The target was the mesencephalic astrocyte-derived neurotrophic factor homolog of Drosophila sechellia.

Target sequence: LKEEDCEVCVKTVRRFADSLDDSTKKDYKQIETVFKKFCKTQKNKEHRFCYYLGGLEESATGILNELSKPLSWSMPAEKICEKLKKKDAQICDLRYEKQIDLNSVDLKKLKVRDLKKILNDWDESCDGCLEKGDFIKRIEELKPKYSRSEL

The starting design was a 67-residue minibinder: NRIPERIMRIIRRIMDPLIAILQSLTRQMARESHGSHRYRDLSRTFDMVYALMERLQNMYDRTEANL

Predicted starting complex, target first:
């Protein structure tokens, strides 16, 4: 299974696995405890991923063992997500939103909420912005910094 | 009178070298493209050893619950 086939799962699992210290990795029960803490700070698609695995208090069912045991035994993230897909197909149906191609989009057609989202994705502020035009101007100023498609 | 604890130690002694094998398989898989024959063979071998690990972990956990 390639990362692009289950992108939210693979990226989230890899990031979580990289955050684990060696002592925690040896015990699948400790991994589950740490995963629940990790899930408390996750937002958007990663929060939904956590919900499906049972890492949240409001999760109805949990398949946490299907993450924790393979992590403790060094299974790579892509393979873990392949197994999770077989348990719950919704997991790989989670997709990140496409990045807006700023060279092909007319910013004037976007809503202010969408413009704020662009700035938020860049971790940028818009000080003194009151009208839609202010947000567009700020994004245009920042385009050279963020619009390059390079490694 | 300490039979469950001895069983748990024996299971761990079996599991530890299997974990090392799984780690080695993961390193080898990282060198292969996902579509290659070698990747598929390594992945299949990983699944076989993983299934044994699941059975051993279940035995360990059941023994632990009886302490």
């Amino acid at each position: 299974l390639k990362e692009e086939d289950c992108e939210v799962c693979v990226k989230t699992v890899r990031r979580f696995a990289d955050s684990l210290d060696d002592s925690t990795k040896k015990d699948y029960k400790q991994i589950e405890t740490v995963f629940k803490k990790f899930c408390k700070t996750q937002k958007n698609k990663e929060h939904r991923f956590c919900y499906y695995l049972g890492g949240l208090e409001e999760s109805a069912t949990g398949i946490l063992n299907e993450l924790s045991k393979p992590l403790s035994w060094s299974m790579p993230a892509e393979k873990i997500c392949e197994k999770l897909k077989k348990k719950d197909a919704q997991i790989c149906d989670l997709r990140y939103e496409k990045q807006i191609d700023l060279n092909s989009v007319d910013l004037k057609k976007l809503k202010v909420r969408d413009l704020k989202k662009i700035l938020n994705d860049w971790d940028e502020s818009c000080d003194g912005c009151l009208e839609k035009g202010d947000f567009i101007k700020r994004i245009e100023e920042l385009k050279p910094k963020y619009s390059r498609s390079e490694l | 009178n300490r039979i469950p604890e001895r069983i748990m130690r024996i299971i761990r002694r079996i599991m530890d070298p299997l974990i090392a094998i799984l780690q080695s398989l993961t390193r080898q898989m990282a060198r292969e493209s996902h579509g290659s024959h070698r990747y598929r063979d390594l992945s299949r071998t990983f699944d076989m050893v993983y299934a044994l690990m699941e059975r051993l972990q279940n035995m360990y956990d059941r023994t632990e619950a009886n302490l």

The site on the target comprised Lys26, Tyr28, Lys29, Lys69, Ser72, Trp73 and Lys79 in helices, and Ser74, Met75 and Pro76 in a loop. The binder faced it with two helices. All structures and changes in binding described here came from computation, not from experiment. Each design was made from and compared with the baseline, the best design up to that point. Mutated residues always belonged to the binder.

## Design 1: position 46

Tryptophan in place of Phe46, on helix 2, left predicted binding about unchanged, and was not kept. The larger ring still lay against target Met75 and Lys79 but exchanged Ser74 for Trp73. The extra bulk apparently fitted without helping.

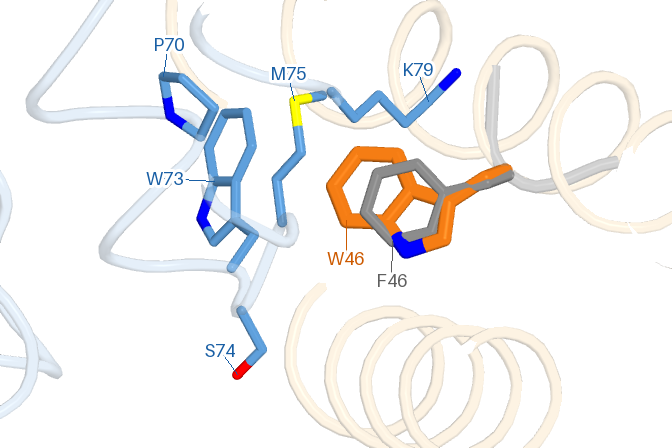
Tryptophan (orange) in place of Phe46 (gray), with target Trp73, Ser74, Met75 and Lys79 in blue. These views use one predicted model apiece and draw its polar contacts as dashes; some don't hold up in repeat predictions, and the text doesn't count them.

## Design 2: position 22

With phenylalanine in place of Leu22, on helix 1, the binder was predicted to bind less avidly. The ring reached target Met75 as well as Trp73, but binder Ser43 and Asp47 lost polar bonds to target Lys79. Bulk here may have displaced the binder.

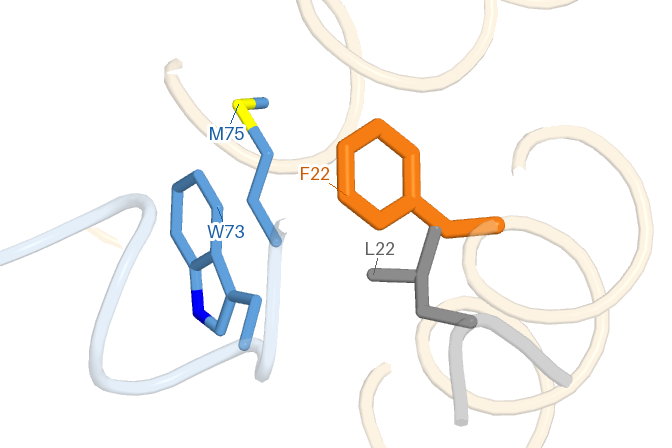
Phenylalanine in place of Leu22, beside target Trp73 and Met75.

## Design 3: position 50

The computed outcome of phenylalanine in place of Tyr50, on helix 2, was an improvement, and this became the baseline. The ring kept its packing against target Pro70, Trp73, Met75 and Lys83, while binder Met29 gained contact with target Lys79. A hydroxyl is costly to bury without a partner, so this largely nonpolar patch probably suited the plain ring.

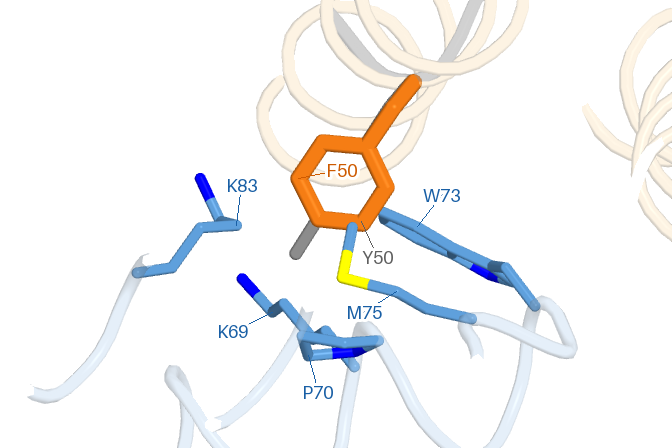
Phenylalanine in place of Tyr50, among target Pro70, Trp73, Met75 and Lys83.

## Design 4: position 29

Phenylalanine in place of Met29, on helix 1, rendered predicted binding far weaker. Either side chain touched target Lys79, but binder Thr26 and Phe46 now lost their contacts with target Ser74. A rigid ring may have fitted poorly where methionine could bend.

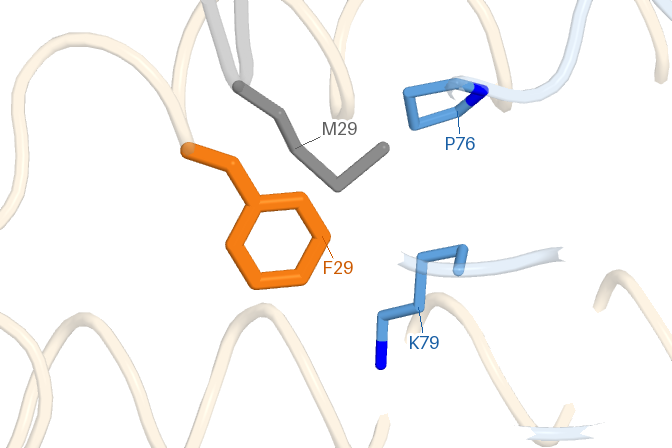
Phenylalanine in place of Met29, near target Pro76 and Lys79.

## Design 5: position 53

The complex with leucine in place of Met53, on helix 2, was modelled as far less tight than the baseline. Leucine still met target Trp73. Binder Gln23 gained a hydrogen bond to target Ser74, while binder Thr26, Met29 and Phe46 each lost a contact, suggesting a shifted fit.

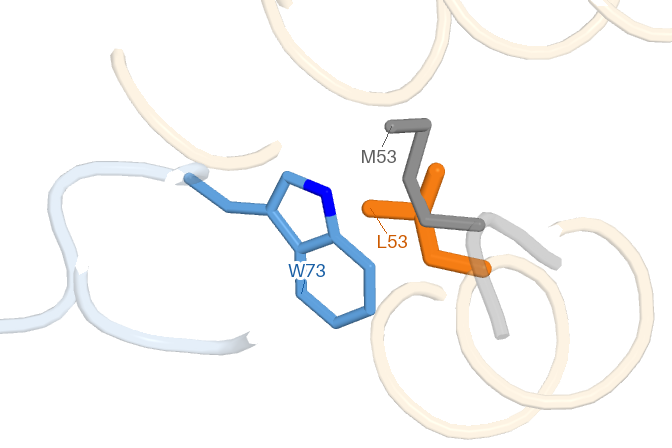
Leucine in place of Met53, against target Trp73.

## Design 6: positions 23 and 53

Introduced together, glutamate in place of Gln23 and leucine in place of Met53 slightly improved predicted binding, and both entered the baseline. Position 23, on helix 1, only grazed target Ser74 before and after. Position 53 stayed on target Trp73, now joined by binder Met15. Only Glu23 distinguished this from design 5, so the effect of leucine evidently depended on position 23, though that residue's faint contact did not explain why.

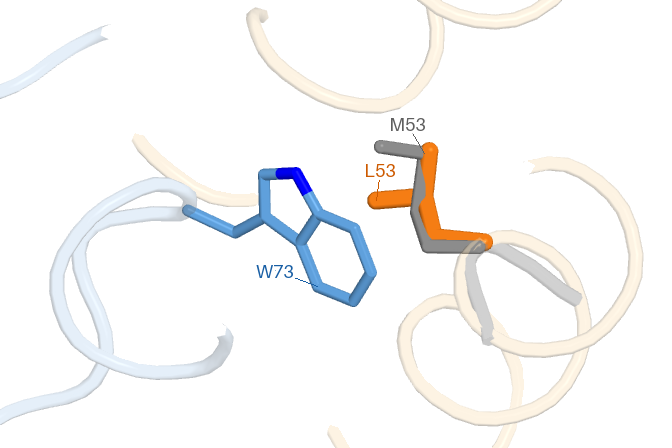
Leucine in place of Met53 in the double mutant, with target Trp73.

## Design 7: position 43

For aspartate in place of Ser43, on helix 2, predicted binding deteriorated. A hydrogen bond to target Lys79 became a salt bridge, but binder Asp47 lost its own bridge to that lysine, and the new charge sat near target Glu82. Competition and repulsion plausibly outweighed the gain.

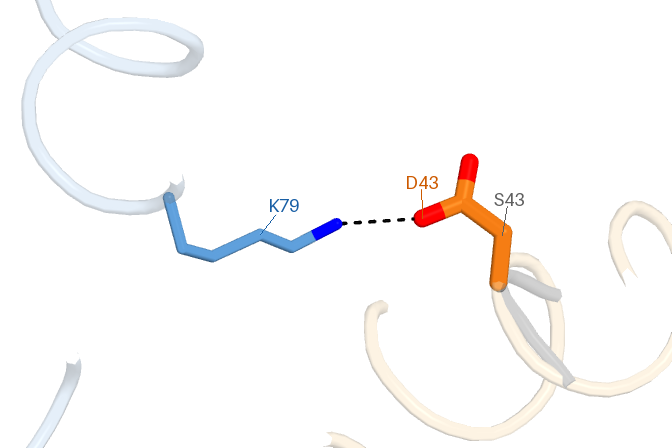
Aspartate in place of Ser43 near target Lys79, with the old binder laid onto the new pose.

## Design 8: position 22

With alanine in place of Leu22, the binder was expected to bind much as before, and the baseline stood. Both residues merely brushed target Trp73, so trimming the side chain probably sacrificed little.

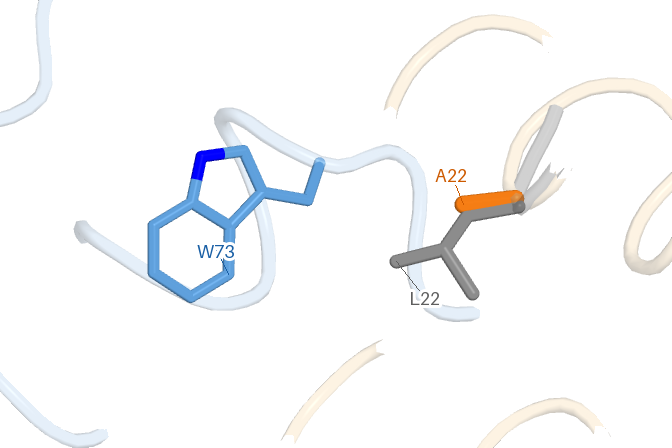
Alanine in place of Leu22, near target Trp73.

## Design 9: position 53

The predicted outcome of alanine in place of Leu53 was a large loss. Alanine still touched target Trp73, but a methyl group presumably covered too little of the indole ring. Binder Thr26 and Gln57 also lost their packing against target Pro76 and Tyr28, respectively.

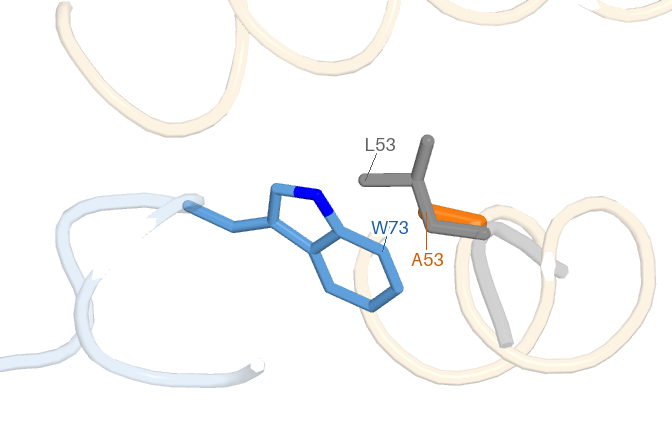
Alanine in place of Leu53, facing target Trp73.

## Design 10: position 23

Serine in place of Glu23 made modelled binding neither clearly stronger nor weaker, and was not kept. Serine formed a hydrogen bond with target Ser74, which glutamate had scarcely reached. A negative charge here therefore seemed dispensable.

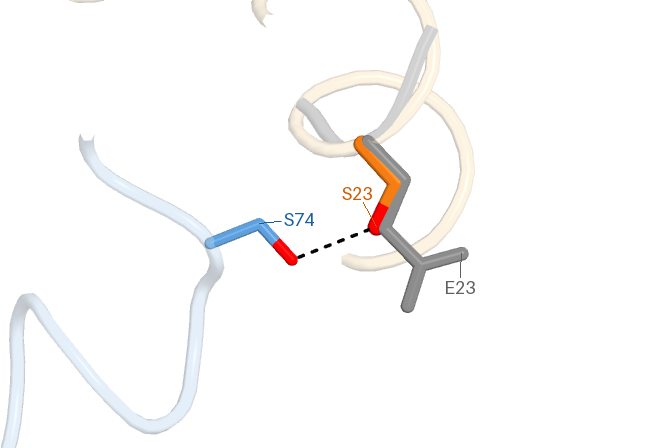
Serine in place of Glu23, beside target Ser74.

## Design 11: positions 22 and 66

The variant with alanine in place of Leu22 and methionine in place of Asn66 was predicted to bind about as tightly as the baseline, which stayed. Position 22 remained at the fringe of target Trp73, and position 66, at the end of helix 2, made no lasting target contact with either side chain.

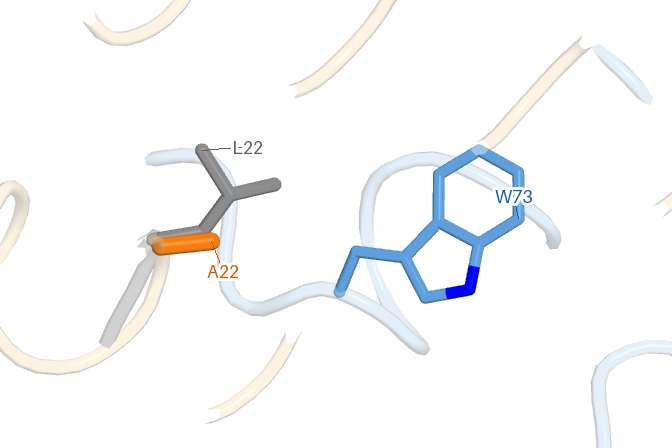
Alanine in place of Leu22 in the double mutant, with target Trp73.

## Design 12: position 54

When introduced into helix 2, valine in place of Glu54 had little effect on computed binding, and was not kept. Both side chains rested against target Trp73, suggesting that this contact needed no charge.

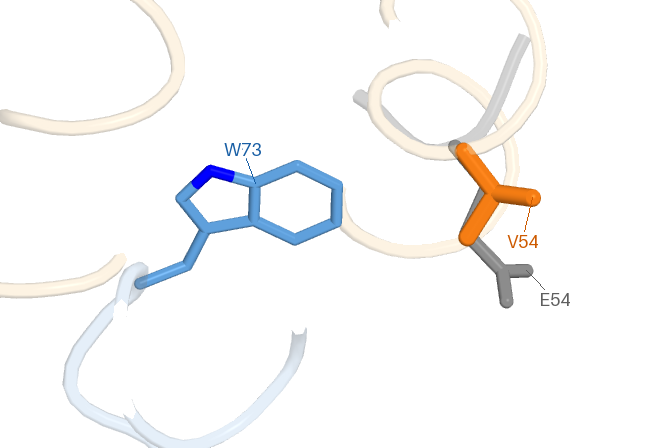
Valine in place of Glu54, against target Trp73.

## Design 13: positions 19 and 26

For valine in place of Ile19 and serine in place of Thr26, both on helix 1, predicted binding held about level, and the baseline stood. Valine preserved the packing against target Trp73. Serine kept the hydrogen bond to the backbone of target Ser74 and leaned on that residue instead of Pro76. The smaller pair apparently did much the same work.

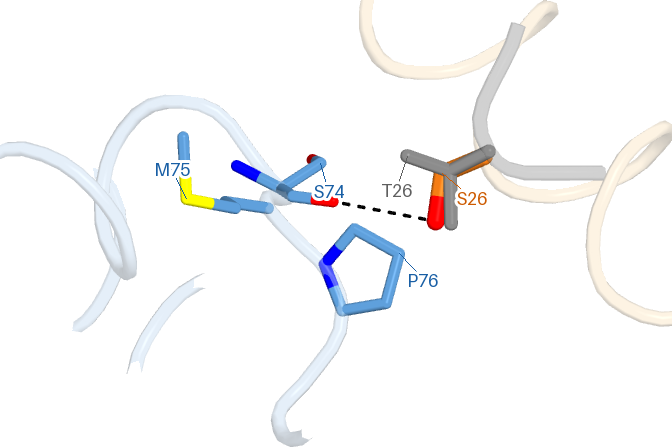
Serine in place of Thr26, beside target Ser74, Met75 and Pro76.

## Design 14: position 46

With glutamine in place of Phe46, the binder was predicted to bind more avidly, and became the baseline. Glutamine retained contact with target Met75 and Lys79 but not Pro76. Binder Leu22 reached target Met75, and Glu23 replaced Thr26 as the binder's hydrogen-bonding partner for target Ser74. A flexible polar side chain may have suited the lysine's surroundings better than either aromatic ring.

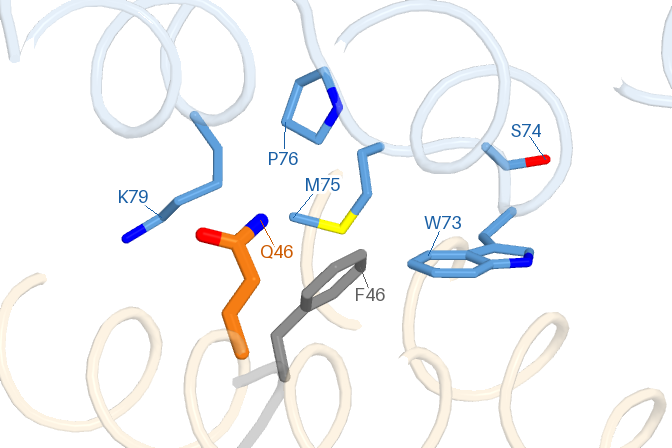
Glutamine in place of Phe46, near target Met75, Pro76 and Lys79.

## Design 15: position 22

The computed outcome of alanine in place of Leu22 was an improvement, and the mutation was carried forward. Leucine had lain against target Trp73 and Met75, whereas alanine hardly reached Trp73. Binder Gln46, however, gained packing against target Pro76 and a hydrogen bond to target Lys79. A mutation that was neutral alongside Phe46 may thus have given glutamine room to settle.

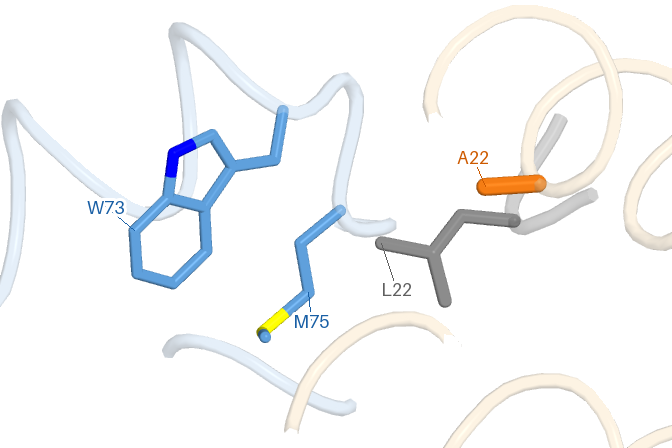
Alanine in place of Leu22, with target Trp73 and Met75.

## Design 16: positions 19 and 61

Tyrosine in place of Ile19 and valine in place of Asp61 rendered predicted binding weaker. Tyrosine kept contact with target Trp73 and added Lys26. On helix 2, valine gave up aspartate's hydrogen bond to target Tyr28 and salt bridge to target Lys69, and binder Glu64 lost its bridge to target Lys29. These polar losses were a plausible cause, but neither mutation was tested alone.

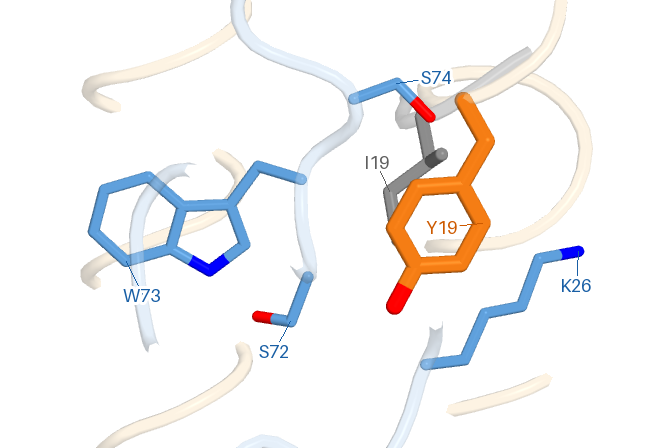
Tyrosine in place of Ile19, near target Lys26 and Trp73.

## Design 17: positions 57 and 64

The complex with aspartate in place of Gln57 and tyrosine in place of Glu64, both on helix 2, was modelled as less tight than the baseline. Aspartate gained a salt bridge to target Lys69 but lacked glutamine's hydrogen bond to Trp73 and packing against Tyr28. Tyrosine forfeited the bridge to target Lys29, and binder Asp61 parted from target Tyr28. Either mutation could have caused the decline.

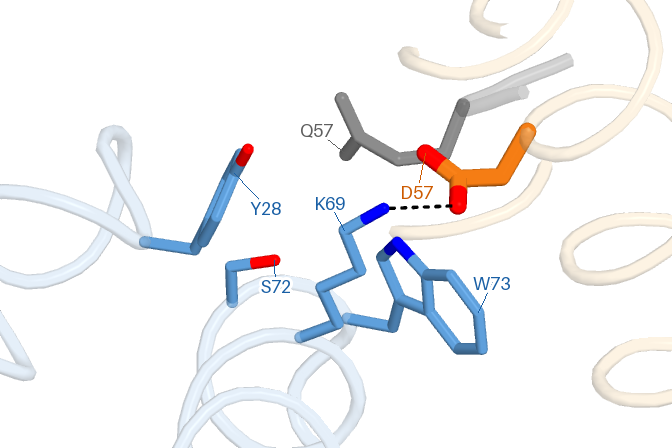
Aspartate in place of Gln57, among target Tyr28, Lys69, Ser72 and Trp73.

## Design 18: position 33

Introduced into the binder's loop, asparagine in place of Ser33 had no clear effect on predicted binding, and was not kept. Neither residue engaged the target steadily.

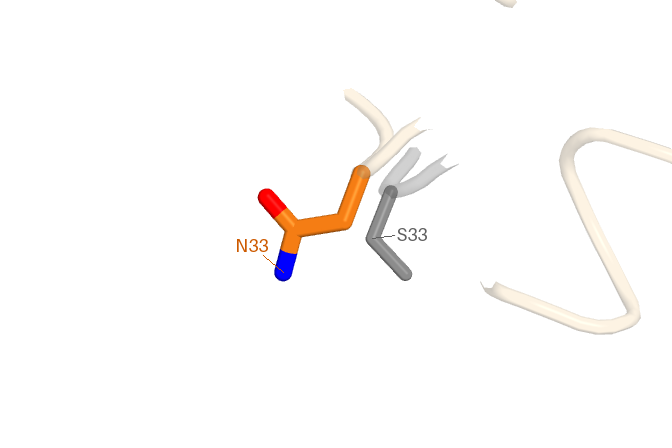
Asparagine in place of Ser33, with no target residue near enough to be drawn.

## Design 19: positions 43 and 47

For aspartate in place of Ser43 and asparagine in place of Asp47, predicted binding remained about the same, and the baseline stood. The side chains traded roles at target Lys79, with position 43 taking the salt bridge and 47 a hydrogen bond. Together with design 7, this suggested that one acidic partner suited the lysine better than two.

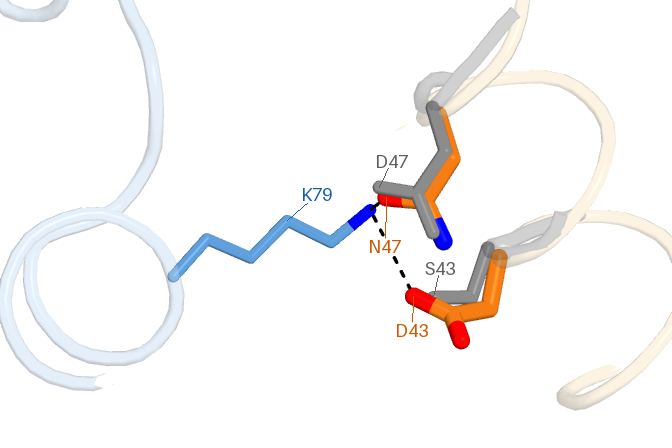
Aspartate in place of Ser43 and asparagine in place of Asp47, around target Lys79.

## What the predictions favored

Design 15 was the best overall, with far better predicted binding than the start. It carried Ala22, Glu23, Gln46, Phe50 and Leu53.

Final sequence: NRIPERIMRIIRRIMDPLIAIAESLTRQMARESHGSHRYRDLSRTQDMVFALLERLQNMYDRTEANL

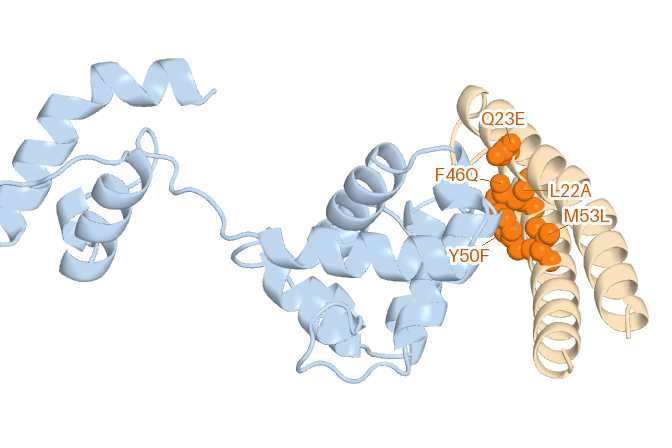
The final complex, with the target pale blue, the binder pale orange and the side chains that differ from the start as orange spheres.

The predictions favored a largely nonpolar cover for target Trp73, built from binder positions 19, 50 and 53. Phenylalanine was preferred to tyrosine at 50. Position 53 needed more than alanine, and leucine served with glutamate or serine at 23, but not with glutamine. Position 54 accepted glutamate or valine.

Around this core, the favored contacts were polar. Target Lys79 was best met by one acid and one neutral hydrogen-bonding residue at binder positions 43 and 47, plus glutamine at 46, ideally with a small residue at 22. Binder Gln57, Asp61 and Glu64 together engaged target Tyr28, Lys29 and Lys69, and appeared worth preserving, although they were changed only in double mutants. The predictions argued against phenylalanine at 22 or 29, acids at both 43 and 47, and stripping the polar contacts from the far end of helix 2.